Side-chain replacements in a minibinder against a DUF4286 protein

The starting design is a three-helix minibinder of 78 residues, modelled against a DUF4286 domain-containing protein from Xanthomonadales.

Target sequence: MSAGVVYEVNLDLDAAIADDYRAWLGPHTREILALPGFLEARIHTQLDPPAEPGRVRLSVRYRLDRQESLDAYVRDHAPRMRADAVARFGDRFSATRRVLRED

Starting binder sequence: GPEFEFEEIEATEDPEERKRLLRAAIEREKENLPGARRAYARMGRESGDPEEKRREFDDYERSHKERVARLKRMLAAS

Predicted starting complex, target first:
Amino acid sequence: MSAGVVYEVNLDLDAAIADDYRAWLGPHTREILALPGFLEARIHTQLDPPAEPGRVRLSVRYRLDRQESLDAYVRDHAPRMRADAVARFGDRFSATRRVLRED
Amino acid sequence: GPEFEFEEIEATEDPEERKRLLRAAIEREKENLPGARRAYARMGRESGDPEEKRREFDDYERSHKERVARLKRMLAAS
């Protein structure tokens, strides 16, 4: 069996839109969770290091069954999901990503 | 995504609230386009593949025009 993977999305938000972003993020992550191979999603507020003044940092950790499922997501869905966020929030947020293997 | 917003508007039975939601959505699309352009430009500089992000913005802009046109048709029909 292939090892599971974690797709970690780290978000830096303008504090002025953070409440709206959180409210939008629930349904957004549920939409992603319905895609093939996604097992779980958890949203976290980053405590340390603290966000810079005027910013809020969140982390969304998606657990997937295998790397191939993440590859398919990146190929087939990620551009649309990115566009959904940009359509609502413009440049008032940014994201960085990590991919981790479960040992 | 945008589909959830269309679904919410379509489910709204009160004509005045439906019109308010449609006008707000049209205005938000127009207000957000300059920010979207800046966001994709920044992603292009940071990603090492600015051509890919330029193509993604072109796709975004096309979808934006389609969404605005759909919202305007829904408003005209209200």
């Amino acid at each position: 069996m292939s090892a599971g993977v974690v797709y970690e999305v780290n978000l830096d938000l303008d504090a002025a839109i953070a409440d709206d972003y959180r409210a939008w993020l629930g349904p957004h992550t549920r939409e992603i969770l319905a895609l093939p191979g996604f097992l779980e999603a958890r949203i976290h507020t980053q405590l340390d290091p603290p966000a810079e003044p005027g910013r809020v940092r969140l982390s969304v950790r998606y657990r997937l069954d295998r790397q191939e499922s993440l590859d398919a997501y990146v190929r087939d869905h990620a551009p649309r999901m990115r566009a959904d966020a940009v359509a609502r929030f413009g440049d008032r947020f940014s994201a960085t990503r990590r991919v981790l293997r479960e040992d | 995504g945008p589909e959830f917003e269309f679904e919410e508007i379509e489910a709204t039975e009160d004509p005045e609230e439906r019109k308010r939601l449609l006008r707000a959505a049209i205005e938000r699309e127009k207000e957000n386009l300059p920010g979207a352009r800046r966001a994709y430009a920044r992603m292009g500089r940071e990603s090492g593949d600015p051509e890919e992000k330029r193509r993604e913005f072109d796709d975004y802009e096309r979808s934006h025009k389609e969404r605005v046109a759909r919202l305007k048709r829904m408003l005209a029909a209200s």

The binder's second and third helices lie against a target helix and the loop after it, from P79 to R92. Binder Y40, M43, E56 and Y60 meet the helix, N32 hydrogen-bonds to its end, and R38 and A39 meet target D91 in the loop. All structures and outcomes here come from computation, not experiment.

1. Does replacing G with Q at binder position 35 leave affinity intact? No, predicted affinity drops sharply. This second-helix glycine lightly touches target G90 and D91, and with glutamine no reliable bound arrangement emerges. There is probably no room for a long side chain so near the loop. The start remains the running best.

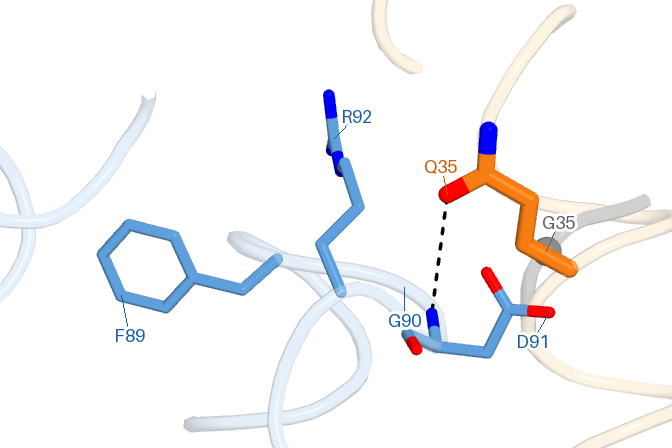
G to Q at position 35, with the old residue in gray, the new one in orange, and target F89, G90, D91 and R92 in blue. Dashes in these pictures mark polar contacts in a single prediction; the text goes by what most predictions agree on, which may be fewer bonds.

2. Would G to N at position 1 with M to R at 43 make a stronger or a weaker candidate? Much weaker, the prediction says, and both are dropped. Binder G1 makes a backbone hydrogen bond to target E31, and M43 rests against target R82; the variant cannot be placed with confidence. Repulsion between the arginines is plausible, but neither replacement is tested alone.

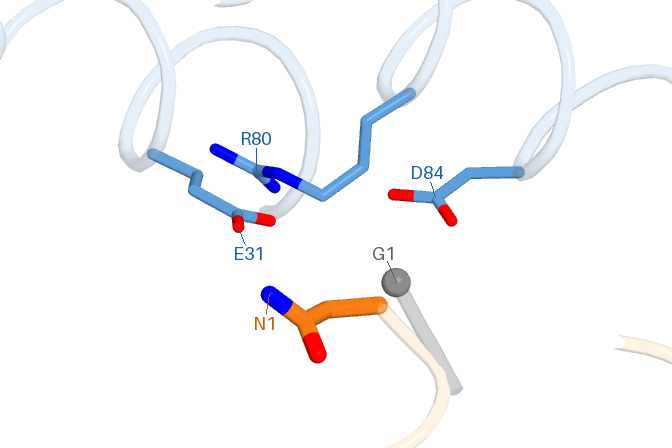
G to N at position 1, laid onto the earlier pose, with target E31, R80 and D84.

3. Would G to S at position 1 with D to E at 58 count as affinity-maturing? Yes, modelled affinity matures, and this becomes the running best. Serine trades the hydrogen bond to target E31 for light contact with target W24, E31 and D84. Position 58, in the third helix, has no lasting contact before or after, so the contacts do not explain the gain.

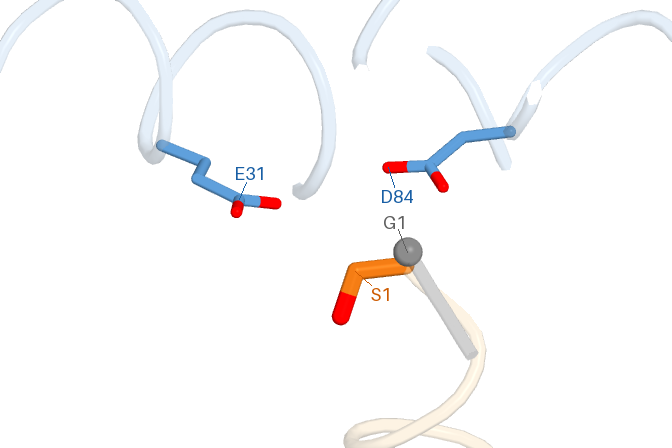
G to S at position 1, with target E31 and D84.

4. How would you characterise P to R at position 2 with N to L at 32? Unfavourable: predicted binding suffers, and the running best stands. Proline only brushes target D84, whereas arginine rests on target A87 and bonds to its backbone. Leucine, however, cannot make asparagine's hydrogen bonds to target R92 and the backbone of A87 and R88. That loss may outweigh the new bond, though packing on target R82 and A83 also goes.

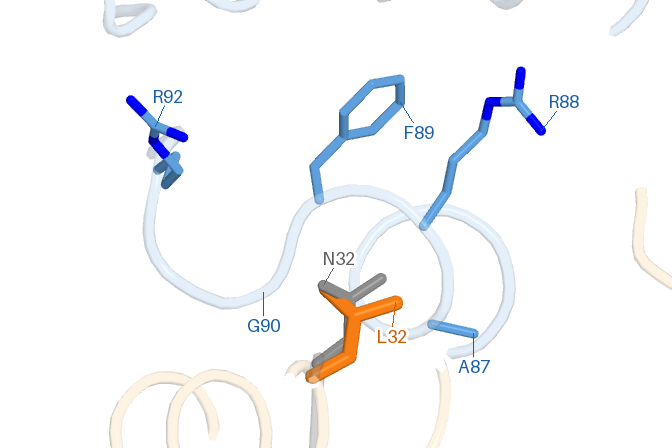
N to L at position 32, with target A87, R88, G90 and R92.

5. In your opinion, do K to Q at position 53 and Y to V at 60 push affinity up or down? Down, in the model, so neither is kept. Glutamine removes a positive charge near target R82, which ought to help. But tyrosine covers target A83, V86 and A87, and the shorter valine misses V86. This may be the cost, despite some new contacts from the binder's second helix.

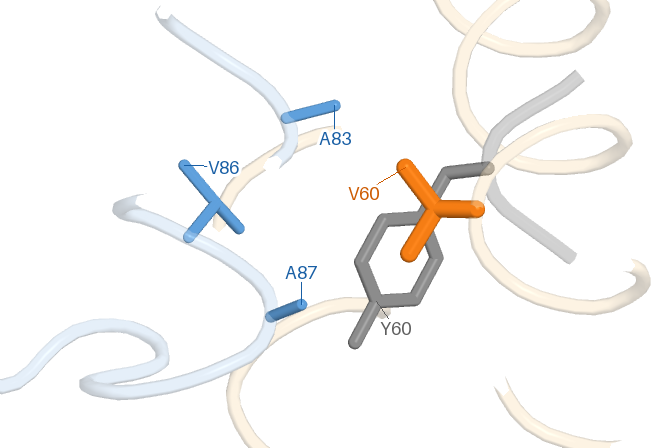
Y to V at position 60, with target A83, V86 and A87.

6. Does affinity survive R to V at position 28? No, it is predicted to fall steeply, and arginine stays. Binder R28 sits near the like-charged target R88, yet removing it leaves no convincing complex. The contacts offer no explanation; perhaps valine, a poor helix former, unsettles the second helix.

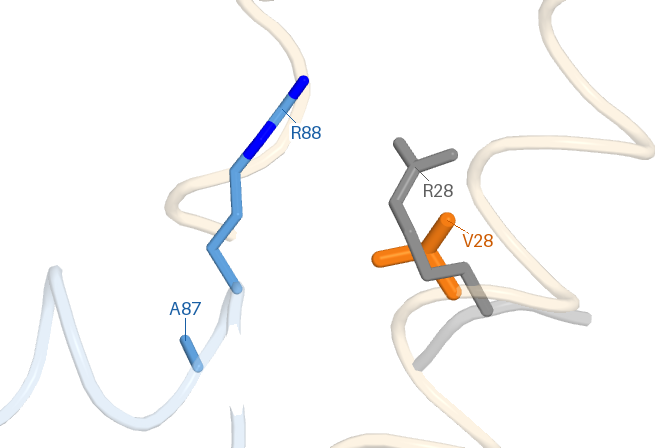
R to V at position 28, laid onto the earlier pose, with target A87 and R88.

7. Is the variant with E to W at position 56 a stronger or a weaker candidate? Far weaker, it seems from the model, and it is set aside. This third-helix glutamate lies against target P79 and forms a salt bridge with target R82. Tryptophan yields no dependable placement, probably because it adds bulk and removes the charge pair.

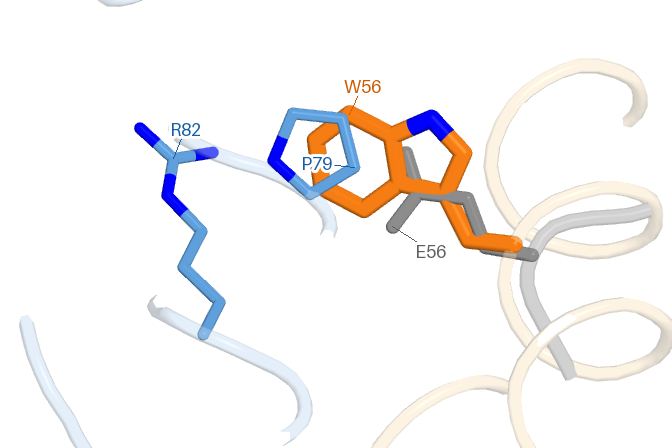
E to W at position 56, with target P79 and R82.

8. Would R to T at position 42 mature affinity? No, it erodes computed affinity, so arginine stays. From the second helix, arginine just reaches target strand residues F93 and S94, while threonine holds no contact. The hydrogen bond from binder N32 to target R92 also disappears, suggesting that an edge residue can help seat the rest of its helix.

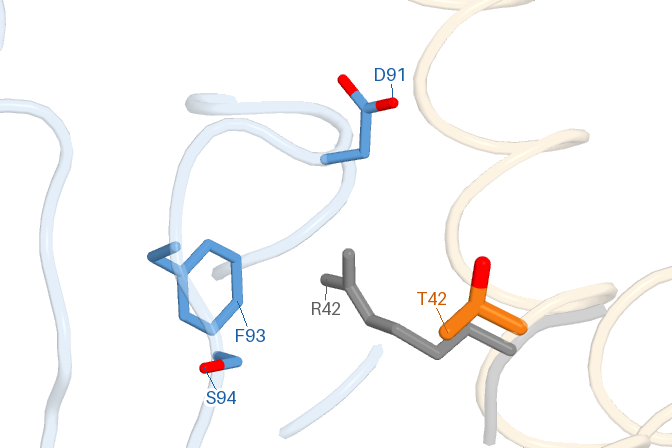
R to T at position 42, with target D91, F93 and S94.

9. What is the effect of L to F at position 71? Favourable: predicted binding improves, and the variant becomes the running best. Neither residue at this third-helix position steadily touches the target, and binder R38 and A39 even lose packing on target D91 and V86, respectively. The contacts leave the gain unexplained, though the ring might improve the binder's internal packing.

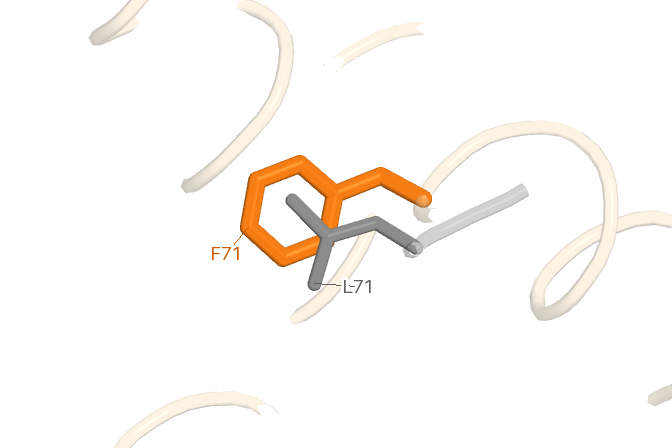
L to F at position 71, with no target residue close enough to draw.

10. Does E to A at position 51 move affinity up or down? In neither direction, the prediction suggests, and the running best keeps its glutamate. This third-helix position has no persistent target contact with either side chain, which fits its indifference to losing a charge.

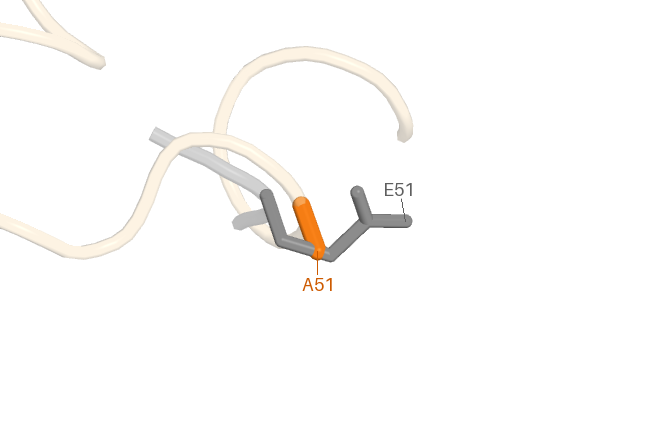
E to A at position 51, with no target residue within drawing range.

11. Do P to H at position 2, E to D at 5 and E to Y at 56 leave affinity intact? No, expected affinity drops greatly, and all are discarded. In the first helix, faint contacts firm up: histidine packs and hydrogen-bonds with target D84, and aspartate forms a salt bridge with target R88. Tyrosine lies against target P79 and R80 but forfeits the salt bridge to R82. That loss is a likely cause, given variant 7, although tyrosine is not tested alone.

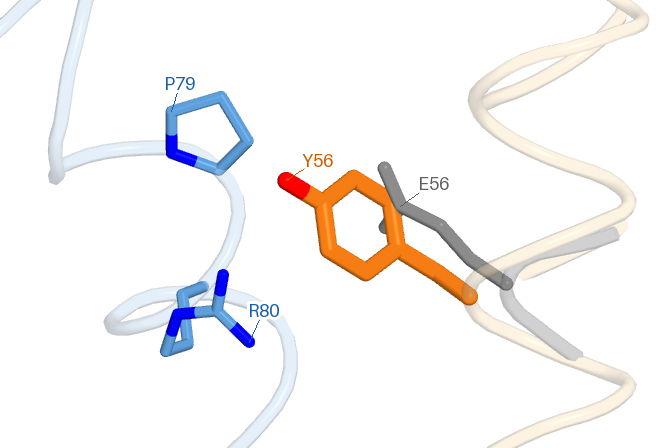
E to Y at position 56, with the old binder laid onto the new pose beside target P79 and R80.

12. Would F to R at position 4 with R to S at 67 give a stronger or a weaker candidate? Much weaker by prediction, so the running best holds. Beforehand, binder F4 has no steady target contact and R67 only grazes target A87; afterwards, no trustworthy complex appears. Such sparse contacts explain little, and either residue might instead support the binder's fold.

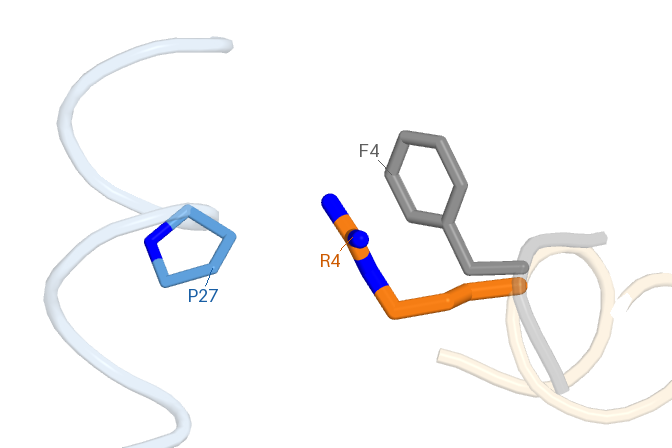
F to R at position 4, laid onto the earlier pose, with target P27.

13. Would you call Y to L at position 40, Y to L at 60 and R to I at 67 affinity-maturing? No, they erode predicted affinity severely, and none is kept. Both tyrosines press on target V86, Y60 also covers A83 and A87, and binder R67 skims A87. The variant finds no reliable seat. Leucines may lack the rings' reach, but the replacements cannot be judged separately.

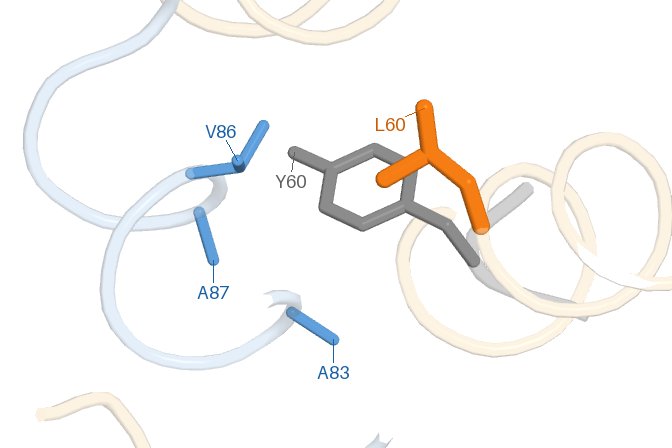
Y to L at position 60, laid onto the earlier pose, with target A83, V86 and A87.

14. How would you describe the effect of P to K at position 2 with Y to I at 60? Very unfavourable: modelled binding suffers badly, and the running best is unchanged. Lysine exchanges a slight touch on target D84 for a like charge near target R88. Isoleucine keeps target A83 but loses V86 and A87, while binder N32 loses its bond to the A87 backbone. Repulsion and poorer coverage may both contribute.

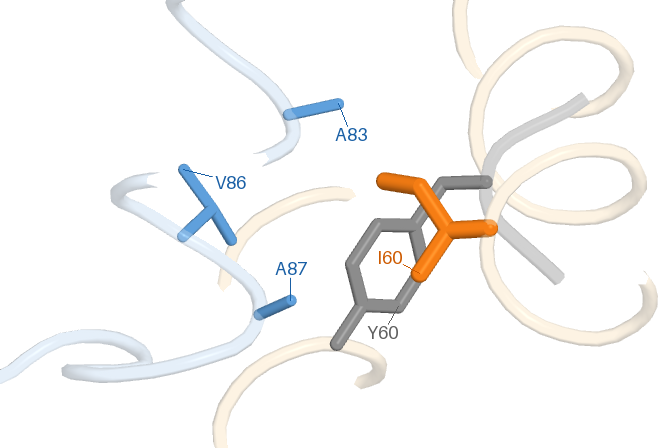
Y to I at position 60, with target A83, V86 and A87.

15. Which way do you think G to L at position 35 pushes affinity? Far down, as computed, and glycine stays. Its light contact with target G90 and D91 gives way to an uncertain placement. A nonpolar side chain fares like the polar glutamine, which points to size as the problem.

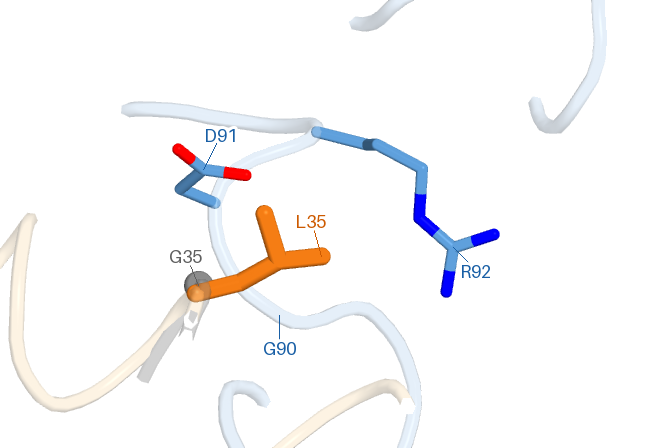
G to L at position 35, laid onto the earlier pose, with target G90, D91 and R92.

16. Does A to L at position 39 preserve affinity? No, predicted affinity falls a long way, and alanine is retained. One helical turn from binder G35, alanine nestles against target D91, whereas leucine rests on target V86 instead. The larger side chain probably disturbs the close fit to the loop.

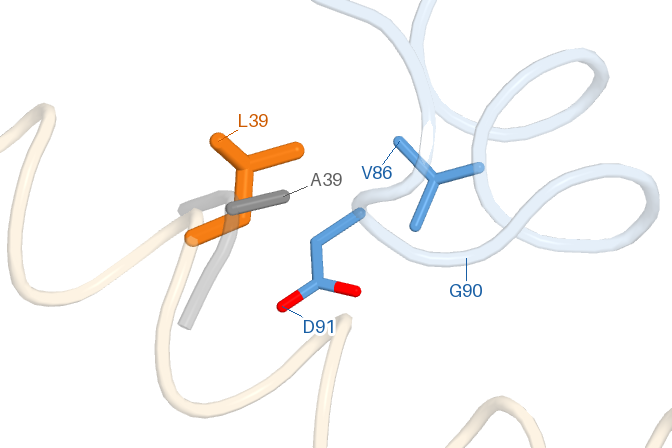
A to L at position 39, with target V86, G90 and D91.

17. Would L to I at position 22, E to A at 51 and E to K at 61 make a stronger or a weaker candidate? Stronger, the model suggests, and all three enter the running best. None steadily contacts the target before or after, so any cause is presumably indirect, through fold or overall charge. Alanine at 51 is neutral alone, which hints at the other two without separating them.

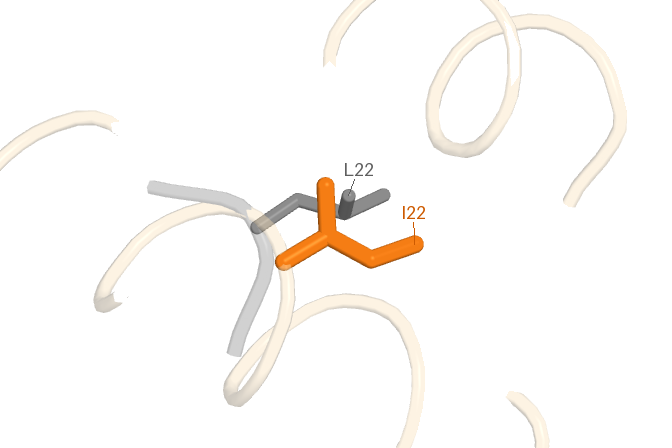
L to I at position 22, with no target residue near enough to show.

Variant 17 is the best overall, with a confidently modelled interface and predicted binding far better than the start's. It carries S1, I22, A51, E58, K61 and F71.

Final binder sequence: SPEFEFEEIEATEDPEERKRLIRAAIEREKENLPGARRAYARMGRESGDPAEKRREFEDYKRSHKERVARFKRMLAAS

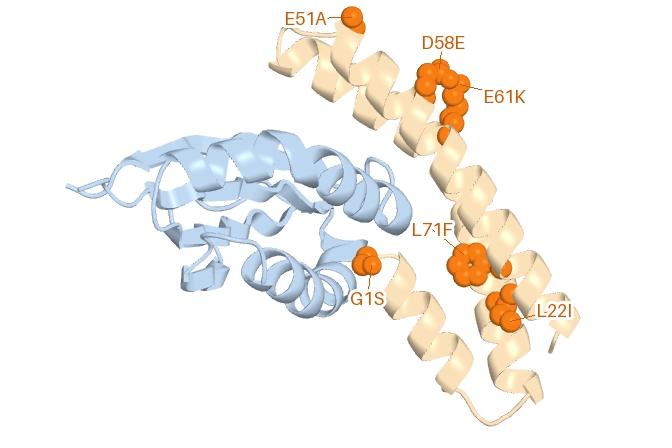
The final complex, with the target in pale blue, the binder in pale orange and side chains that differ from the start as orange spheres.

What, then, does this target want? The predictions favour broad aromatic side chains over target A83, V86 and A87, supplied by binder Y60 and Y40, and a hydrogen-bonding N32 at the end of that target helix, although these positions change only alongside others. They favour an acidic residue at binder 56 to pair with target R82, and very small residues at binder 35 and 39, facing the G90 and D91 loop. Binder R38, never varied, forms a salt bridge with target D91.

The predictions disfavour bulk against that loop, aromatics at binder 56, and short branched replacements for binder R28 or R42, even where a like charge makes removal tempting. With the central contacts preserved, the predicted gains come from variants changed at the N-terminus or at positions with no steady target contact.